# Recognition of a DUF721 domain by an antibody Fv

A tryptophan stood at one edge of the binding site on this DUF721 domain-containing protein from Ignavibacteria, offering its broad ring to an antibody Fv. Beyond it lay helices bearing both hydrophobic and charged side chains, bordered by a loop. Every structure and binding outcome here came from a predictive model, and none from an assay.

Target sequence: MFKKFGDVFYSDPAFENIRKTIKNAEITEKFHEIFPGLEDHVTVTKFRNGALSLYVDNSVLKHELKTNDQLMINRINTWFKEEVVTEIKFVNKV

Starting Fv: VH: QVHLQQSGAELLRPGTSVKMSCKASGYTSSLDPVGWTKQRPGHGLEWIGDILPIIDKTNYNEKFKGKATLTADKSSSTAYMQFSSLTSEDSAIYYCARSESFLRYPGAMHYWGQGTSVTVSS VL: DIILTQDELSNPVTSGESVSISCRSSKSLLNPAGENLLNWFLQRPGQSPQLLIYLGSIRYSGVSDRFSGSGSGTDFTLEISRVKAEDVGVYYCQQAYGTSRTFGGGTKLEIK

In silico complex, binder last:
Amino acid sequence: MFKKFGDVFYSDPAFENIRKTIKNAEITEKFHEIFPGLEDHVTVTKFRNGALSLYVDNSVLKHELKTNDQLMINRINTWFKEEVVTEIKFVNKV
Amino acid sequence: QVHLQQSGAELLRPGTSVKMSCKASGYTSSLDPVGWTKQRPGHGLEWIGDILPIIDKTNYNEKFKGKATLTADKSSSTAYMQFSSLTSEDSAIYYCARSESFLRYPGAMHYWGQGTSVTVSS
Amino acid sequence: DIILTQDELSNPVTSGESVSISCRSSKSLLNPAGENLLNWFLQRPGQSPQLLIYLGSIRYSGVSDRFSGSGSGTDFTLEISRVKAEDVGVYYCQQAYGTSRTFGGGTKLEIK
């Protein structure tokens, strides 16, 4: 069982998958801080391997977000100061 | 380039209501908020609220809840603000403003209308 | 709940000088992405407000490079170099953190 060492844990290449898993959980939790005001209509359903899956219950909003998905990706990656999201998927079910 | 045209000046009696408009021309997105600001003569700027037209989501300054009603008509690119139960303290210039991009520049109001002057007299 | 305080300028400013306008927030305006959610506006006499600076320090398109924004968290400054007659008006800071908005009380710039 490995102990975490602050700077060693965050800089060590051997722990890269663990660091990405921690960021994946943060993206799901932080989405509505990044995009305030959409809480009633947008749900994060999954985040895996750089793909962020969203359920959007309003079809006009879904179209606008899909058309502007690169702006959303840029905003998220700026928030985390790292390329964490590479694509956004729009799913039909929660 | 976006231009915001507001409705004309209003002279009103106490206890009545007013509905003013803010029409956008040029490129706009219904995802970009429209905000409203009050300025009494000799006073500073006071935020009233904003509306996100795509989903009709409103945010109000607590002072204006129940007083101001924000609506939007996406098909005409026009936002509206209605004030109820007018008093002399509602005599002011009311500005609309619009963000360039909700998804890129949080909270900045890039385009401003010319203002609608409201005078409430008895 | 966020209160913005702007100091008054004590005297009119001589044309060609530089001036600094302060804005202090009761809460930090720095978000987790390192952005300062503070805007600066100029309202010239008889005109609508116009955006000068957003995100604390980014000059809006078409704004003269004589204007610069600085500061972080709770303390912000708008600097105006080589003040001109066209700079006369009231300068407002505005916080845009989350879904609420608050303007500062304004700082009047006069020349002479």

Residues are numbered sequentially along each chain, without an antibody numbering scheme. Each mutant was made from the running best and compared with it.

## The light chain near W79 and K81

Light-chain N31L replaced a CDR-L1 asparagine that grazed target R75 and W79. Predicted binding was essentially unchanged, and the starting design remained the running best. The leucine settled against W79, but light-chain P32 and A33 already lay on that ring, perhaps leaving little to gain.

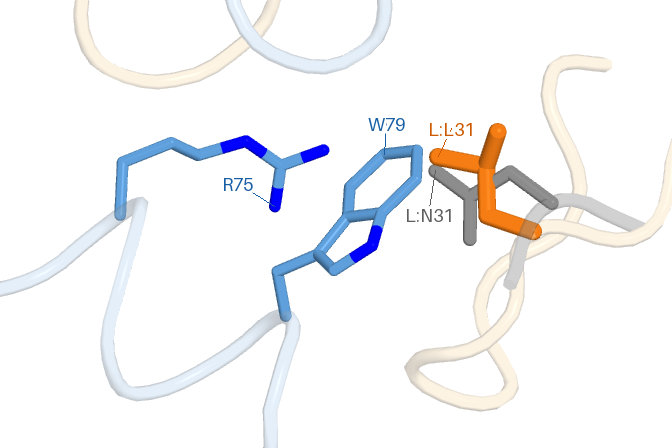
Light-chain N31L is shown beside target R75 and W79, with the old side chain gray, the new one orange and target residues blue. The close-ups each come from a single predicted structure, whose polar contacts are dashed; the text follows the consensus of the predictions, so the two can differ.

In the same loop, light-chain G34D added a side chain where glycine had made no lasting contact. Computed binding went up, and this mutant became the running best. The aspartate formed a salt bridge with target K81, the likely source of the gain.

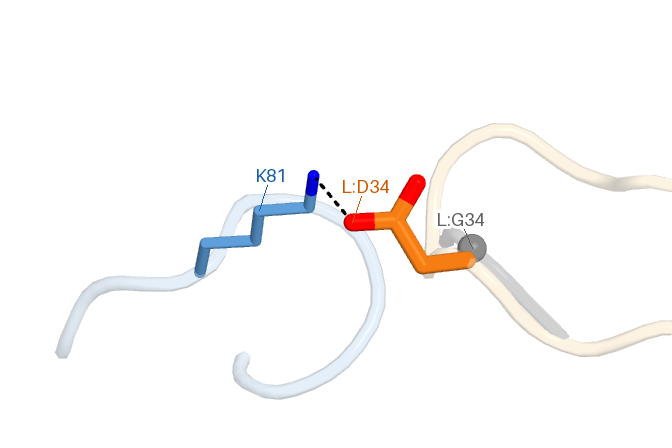
Light-chain G34D is shown with target K81.

## The heavy chain on the helices and adjoining loop

Heavy-chain L31F+P33I+H110K altered CDR-H1 and CDR-H3. L31 had only brushed target L61, E64 and L65, while P33 and H110 had no regular contact. The calculation favored the mutant, and all three replacements were carried forward. F31 lay against target L61, E64, L65 and N68, and neighboring heavy-chain S30 gained packing and a hydrogen bond with E64, although light-chain N31 lost contact with W79. I33 and K110 stayed off the target. Fuller coverage of the helix by the ring was a plausible explanation, but its share was not isolated.

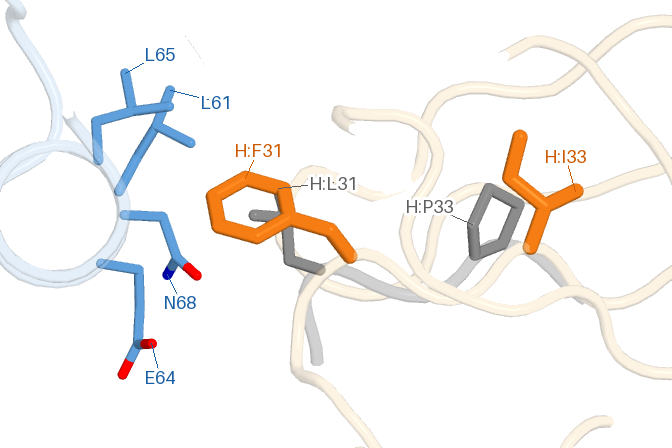
Heavy-chain L31F and P33I are shown with target L61, E64, L65 and N68.

Heavy-chain S30W+I54V+L103Y changed the serine on target E64, a CDR-H2 isoleucine on L61 and E64, and a CDR-H3 leucine nestled among F35, L65, N68, L71 and M72. Predicted binding was far weaker. W30 and V54 rested on target V60, and V54 made a backbone hydrogen bond to N58. Y103 hydrogen-bonded to E64 and N68 and kept L71, but left F35, L65 and M72. Heavy-chain F31 and F102 also lost hold of L65 and F35, respectively. The new polar contacts apparently did not repay the lost hydrophobic ones.

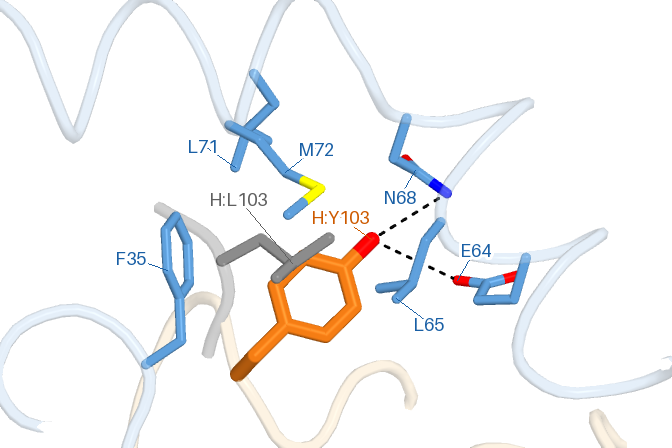
Heavy-chain L103Y is shown among target F35, E64, L65, N68, L71 and M72.

Heavy-chain F102M exchanged a CDR-H3 ring that lay on target F35 and L38. The mutant was expected to be a stronger binder and became the running best. Methionine touched the same residues, so the contacts alone did not explain the gain; its flexible chain may have fitted the loop more comfortably.

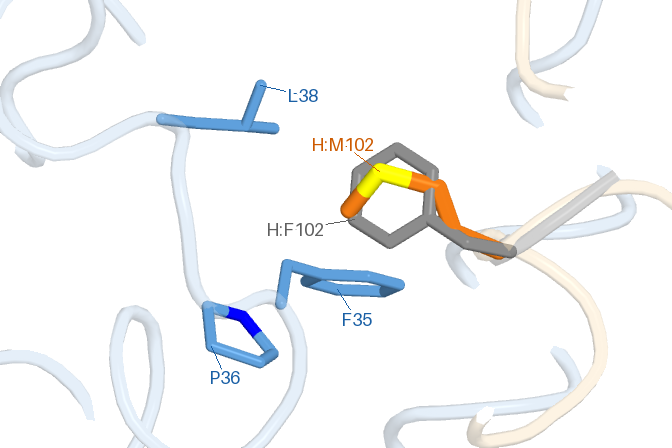
Heavy-chain F102M is shown with target F35, P36 and L38.

Heavy-chain S30G+L103Y+R104K involved the serine on target E64, the leucine in the hydrophobic patch around L65, and an arginine leaning on L71. Computed binding fell sharply. G30 and K104 made no sustained contact, whereas Y103 this time retained the leucine's partners. The lost contacts or an awkward fit of the larger ring could each have contributed.

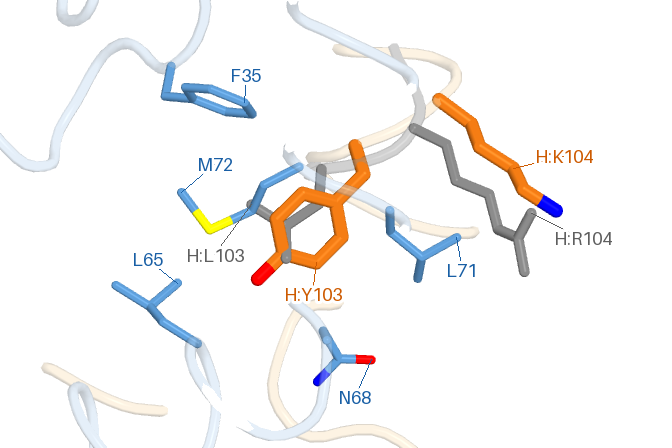
Heavy-chain L103Y and R104K are shown with target F35, L65, N68, L71 and M72.

## The periphery and the hydrophobic patch

Light-chain Y60L replaced a CDR-L2 tyrosine that stood clear of the target. By the score the two designs were about equal, and the running best was retained. Leucine likewise stayed clear, and new packing of heavy-chain P106 on target R75 brought no evident benefit.

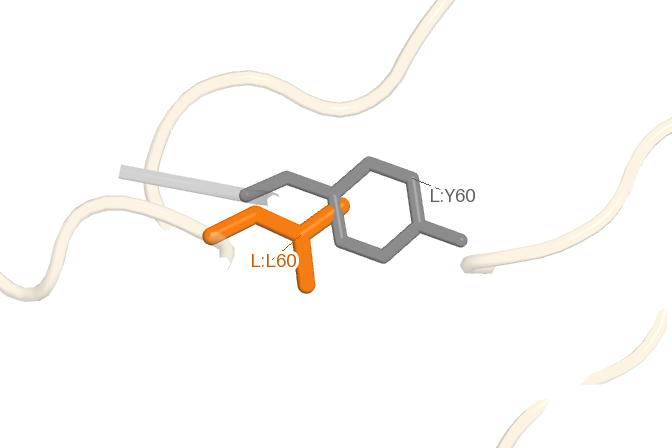
Light-chain Y60L is shown with no target residue near enough to draw.

Heavy-chain L52I rearranged the branching of a CDR-H2 side chain that skimmed target L38. The calculation disfavored it. Isoleucine grazed P36 instead. Heavy-chain I55 gained target G37 and L38, but heavy-chain I54 lost V60 and M102 lost F35. Position 52 therefore seemed to matter through the placement of its neighbors.

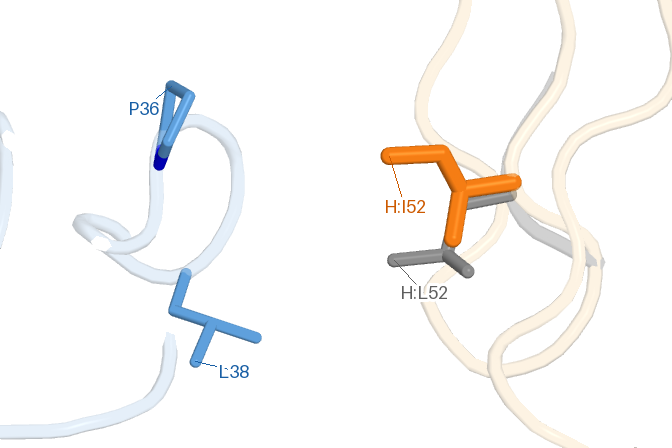
Heavy-chain L52I is shown with target P36 and L38.

Heavy-chain L103K put a charge in place of the leucine surrounded by target F35, L65, N68, L71 and M72. This mutant was expected to be a much weaker binder. The model could not place it on the target with confidence, so no new contacts could be assigned. Burying an amine in a largely nonpolar patch was probably too costly.

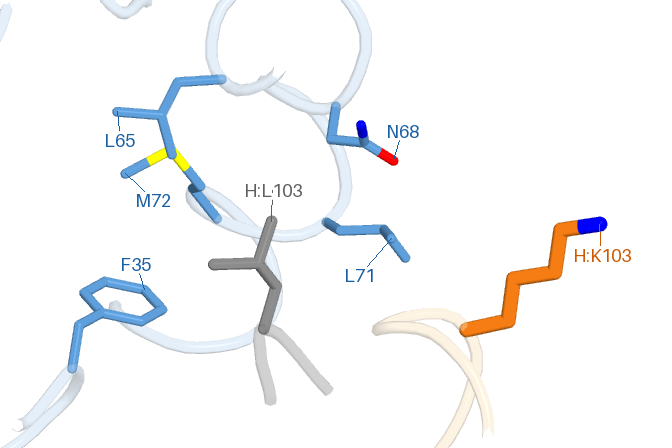
Heavy-chain L103K, laid onto the earlier design's pose, is shown with target F35, L65, N68, L71 and M72.

## The charged borders

Heavy-chain S30G was combined with light-chain N31D+D34F. The old residues had, respectively, hydrogen-bonded to target E64, brushed R75 and W79, and paired with K81. The mutant was greatly inferior by the score. None of the new residues held a contact. Light-chain A33 gained a backbone hydrogen bond to K81, but heavy-chain F31 lost target N68 and I54 lost V60. Removing polar anchors on both sides may have loosened the whole interface.

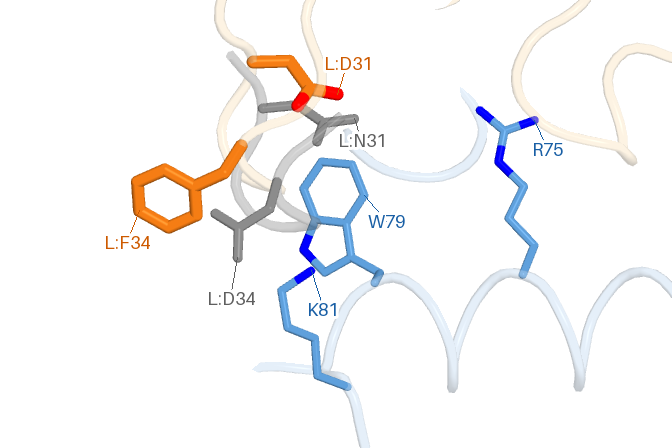
Light-chain N31D and D34F are shown with target R75, W79 and K81.

Heavy-chain S30R+Y105D+P106W replaced the serine on target E64 and two CDR-H3 residues in light contact with R75. Predicted binding was much weaker. R30 formed a salt bridge with E64 and W106 spread over target I34, P36, R75 and W79, while D105 found no stable partner. However, heavy-chain M102 lost F35 and L103 lost L65. Added bulk at the margin may have displaced CDR-H3 from its hydrophobic seat.

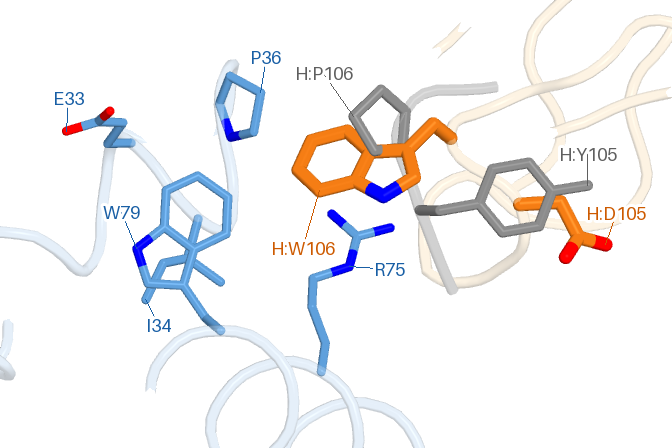
Heavy-chain P106W and Y105D are shown with target E33, I34, P36, R75 and W79.

## Around the F35–L38 loop

Heavy-chain M102V shortened the side chain resting on target F35 and L38. Computed binding went down. Valine only just reached F35, and heavy-chain F31 lost target N68. A short, branched residue seemed unable to cover this surface as methionine had.

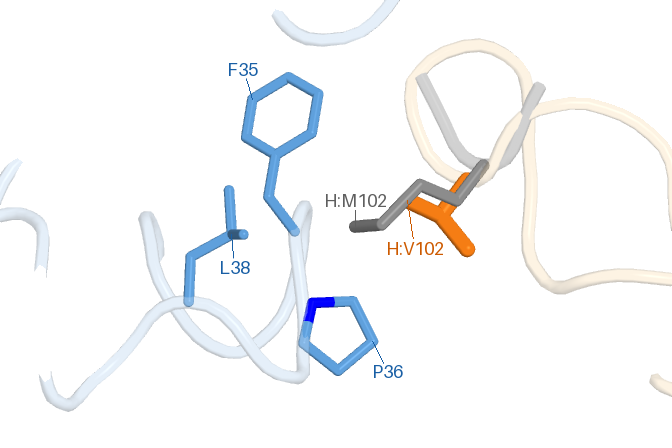
Heavy-chain M102V is shown with target F35, P36 and L38.

Heavy-chain F31L+M102V was joined by light-chain D34G, removing the ring on the target's L61–N68 stretch, the methionine on F35 and L38, and the aspartate paired with K81. The mutant was disfavored by the calculation. L31 kept only E64, V102 lay on G37 and L38, and G34 lost the salt bridge. Fresh contacts of heavy-chain I55 with target N58 and light-chain T99 with P36 evidently did not compensate. Valine alone had also lowered predicted binding, so the cost of the two reversions was unclear.

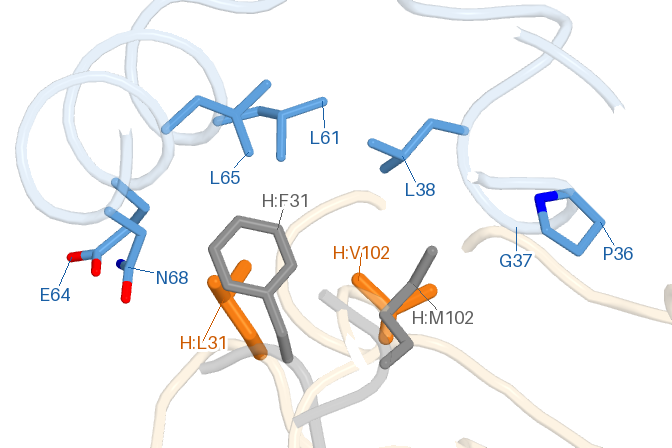
Heavy-chain F31L and M102V are shown with target P36, G37, L38, L61, E64, L65 and N68.

Heavy-chain L52Y introduced a ring where leucine had lightly touched target L38. Computed binding dropped steeply. Tyrosine merely brushed P36. Heavy-chain I55 gained target G37, but I54 lost V60 and L61, and S30 no longer packed against E64. As with isoleucine, a changed shape here appeared to unsettle nearby contacts.

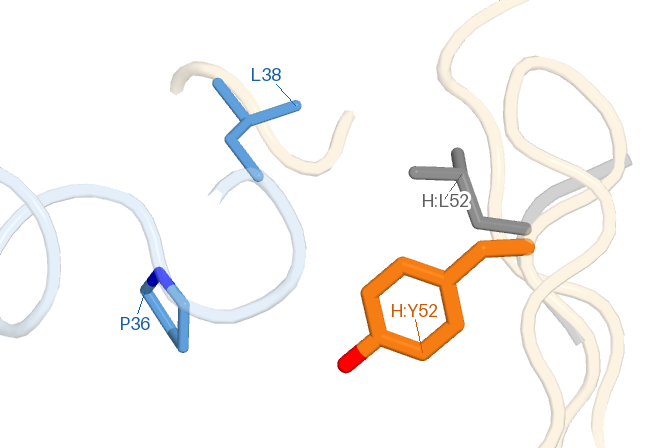
Heavy-chain L52Y is shown with target P36 and L38.

Light-chain S100P replaced a CDR-L3 serine with no consistent target contact. Predicted binding stayed about level, and the replacement was not kept. Proline also remained off the target, and the loop seemed to tolerate its rigidity.

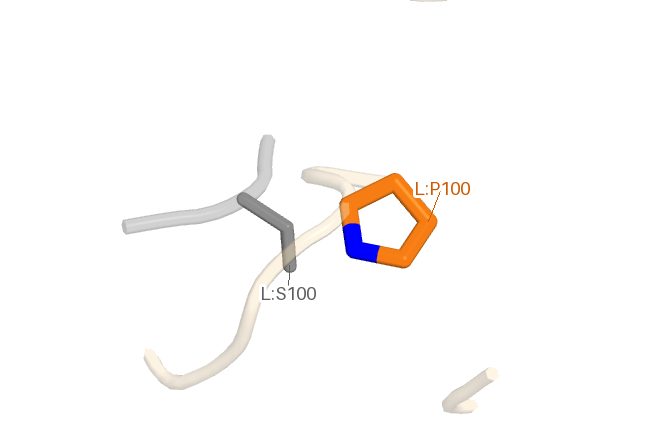
Light-chain S100P is shown with no target residue within drawing range.

Heavy-chain F31L+L52M+P106E changed the ring on the target's L61–N68 stretch and the residues grazing L38 and R75. The calculation strongly disfavored this mutant. L31 again held only E64, M52 met G37, and E106 formed no lasting pair with R75. Heavy-chain Y105 gained R75 and light-chain A33 gained T78, but heavy-chain S30 lost its packing on E64 and M102 lost F35. Thinner packing on both helix and loop was a likely cause, though no single replacement could be blamed.

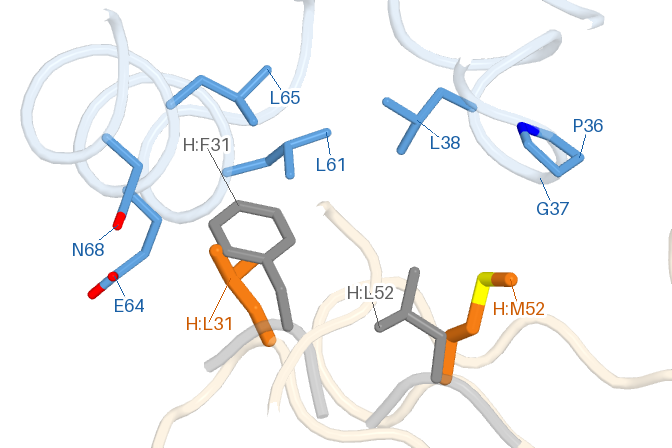
Heavy-chain F31L and L52M are shown with target P36, G37, L38, L61, E64, L65 and N68.

## The assembled interface

The best design carried heavy-chain L31F+P33I+F102M+H110K and light-chain G34D. Its predicted binding was far stronger than that of the starting Fv, and its interface was modelled with confidence.

Best design: VH: QVHLQQSGAELLRPGTSVKMSCKASGYTSSFDIVGWTKQRPGHGLEWIGDILPIIDKTNYNEKFKGKATLTADKSSSTAYMQFSSLTSEDSAIYYCARSESMLRYPGAMKYWGQGTSVTVSS VL: DIILTQDELSNPVTSGESVSISCRSSKSLLNPADENLLNWFLQRPGQSPQLLIYLGSIRYSGVSDRFSGSGSGTDFTLEISRVKAEDVGVYYCQQAYGTSRTFGGGTKLEIK

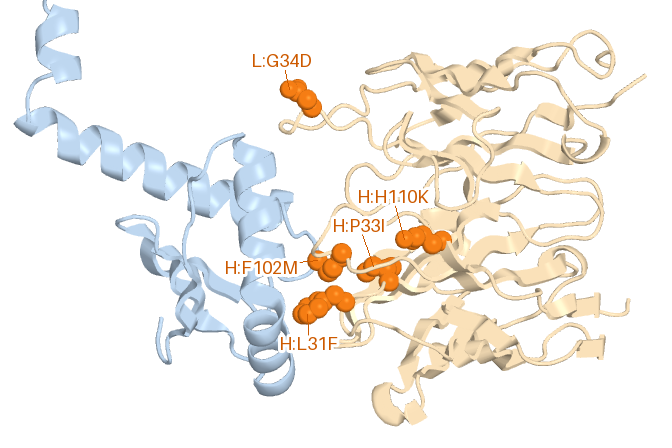
The final complex is shown with the target pale blue, the binder pale orange and side chains differing from the start as orange spheres.

The predictions favored a hydrophobic center: heavy-chain L103 among target F35, L65, L71 and M72, with a long, flexible M102 on F35 and L38. The best design also covered the target's L61–N68 stretch with an aromatic heavy-chain F31 and placed aliphatic I54 and I55 around L61, with leucine preferred at position 52 beside them. At the borders, heavy-chain S30 hydrogen-bonded to target E64, acidic light-chain D34 and E35 paired with K81 and R75, and small light-chain P32 and A33 rested on W79.

The calculations argued against lysine at heavy-chain 103, valine at 102, and isoleucine or tyrosine at 52. Tyrosine at 103, tryptophan at 106 and replacements of S30 were also suspect, although tested only in combinations. Extra contacts at the margin were not favored when they came at the expense of the hydrophobic center.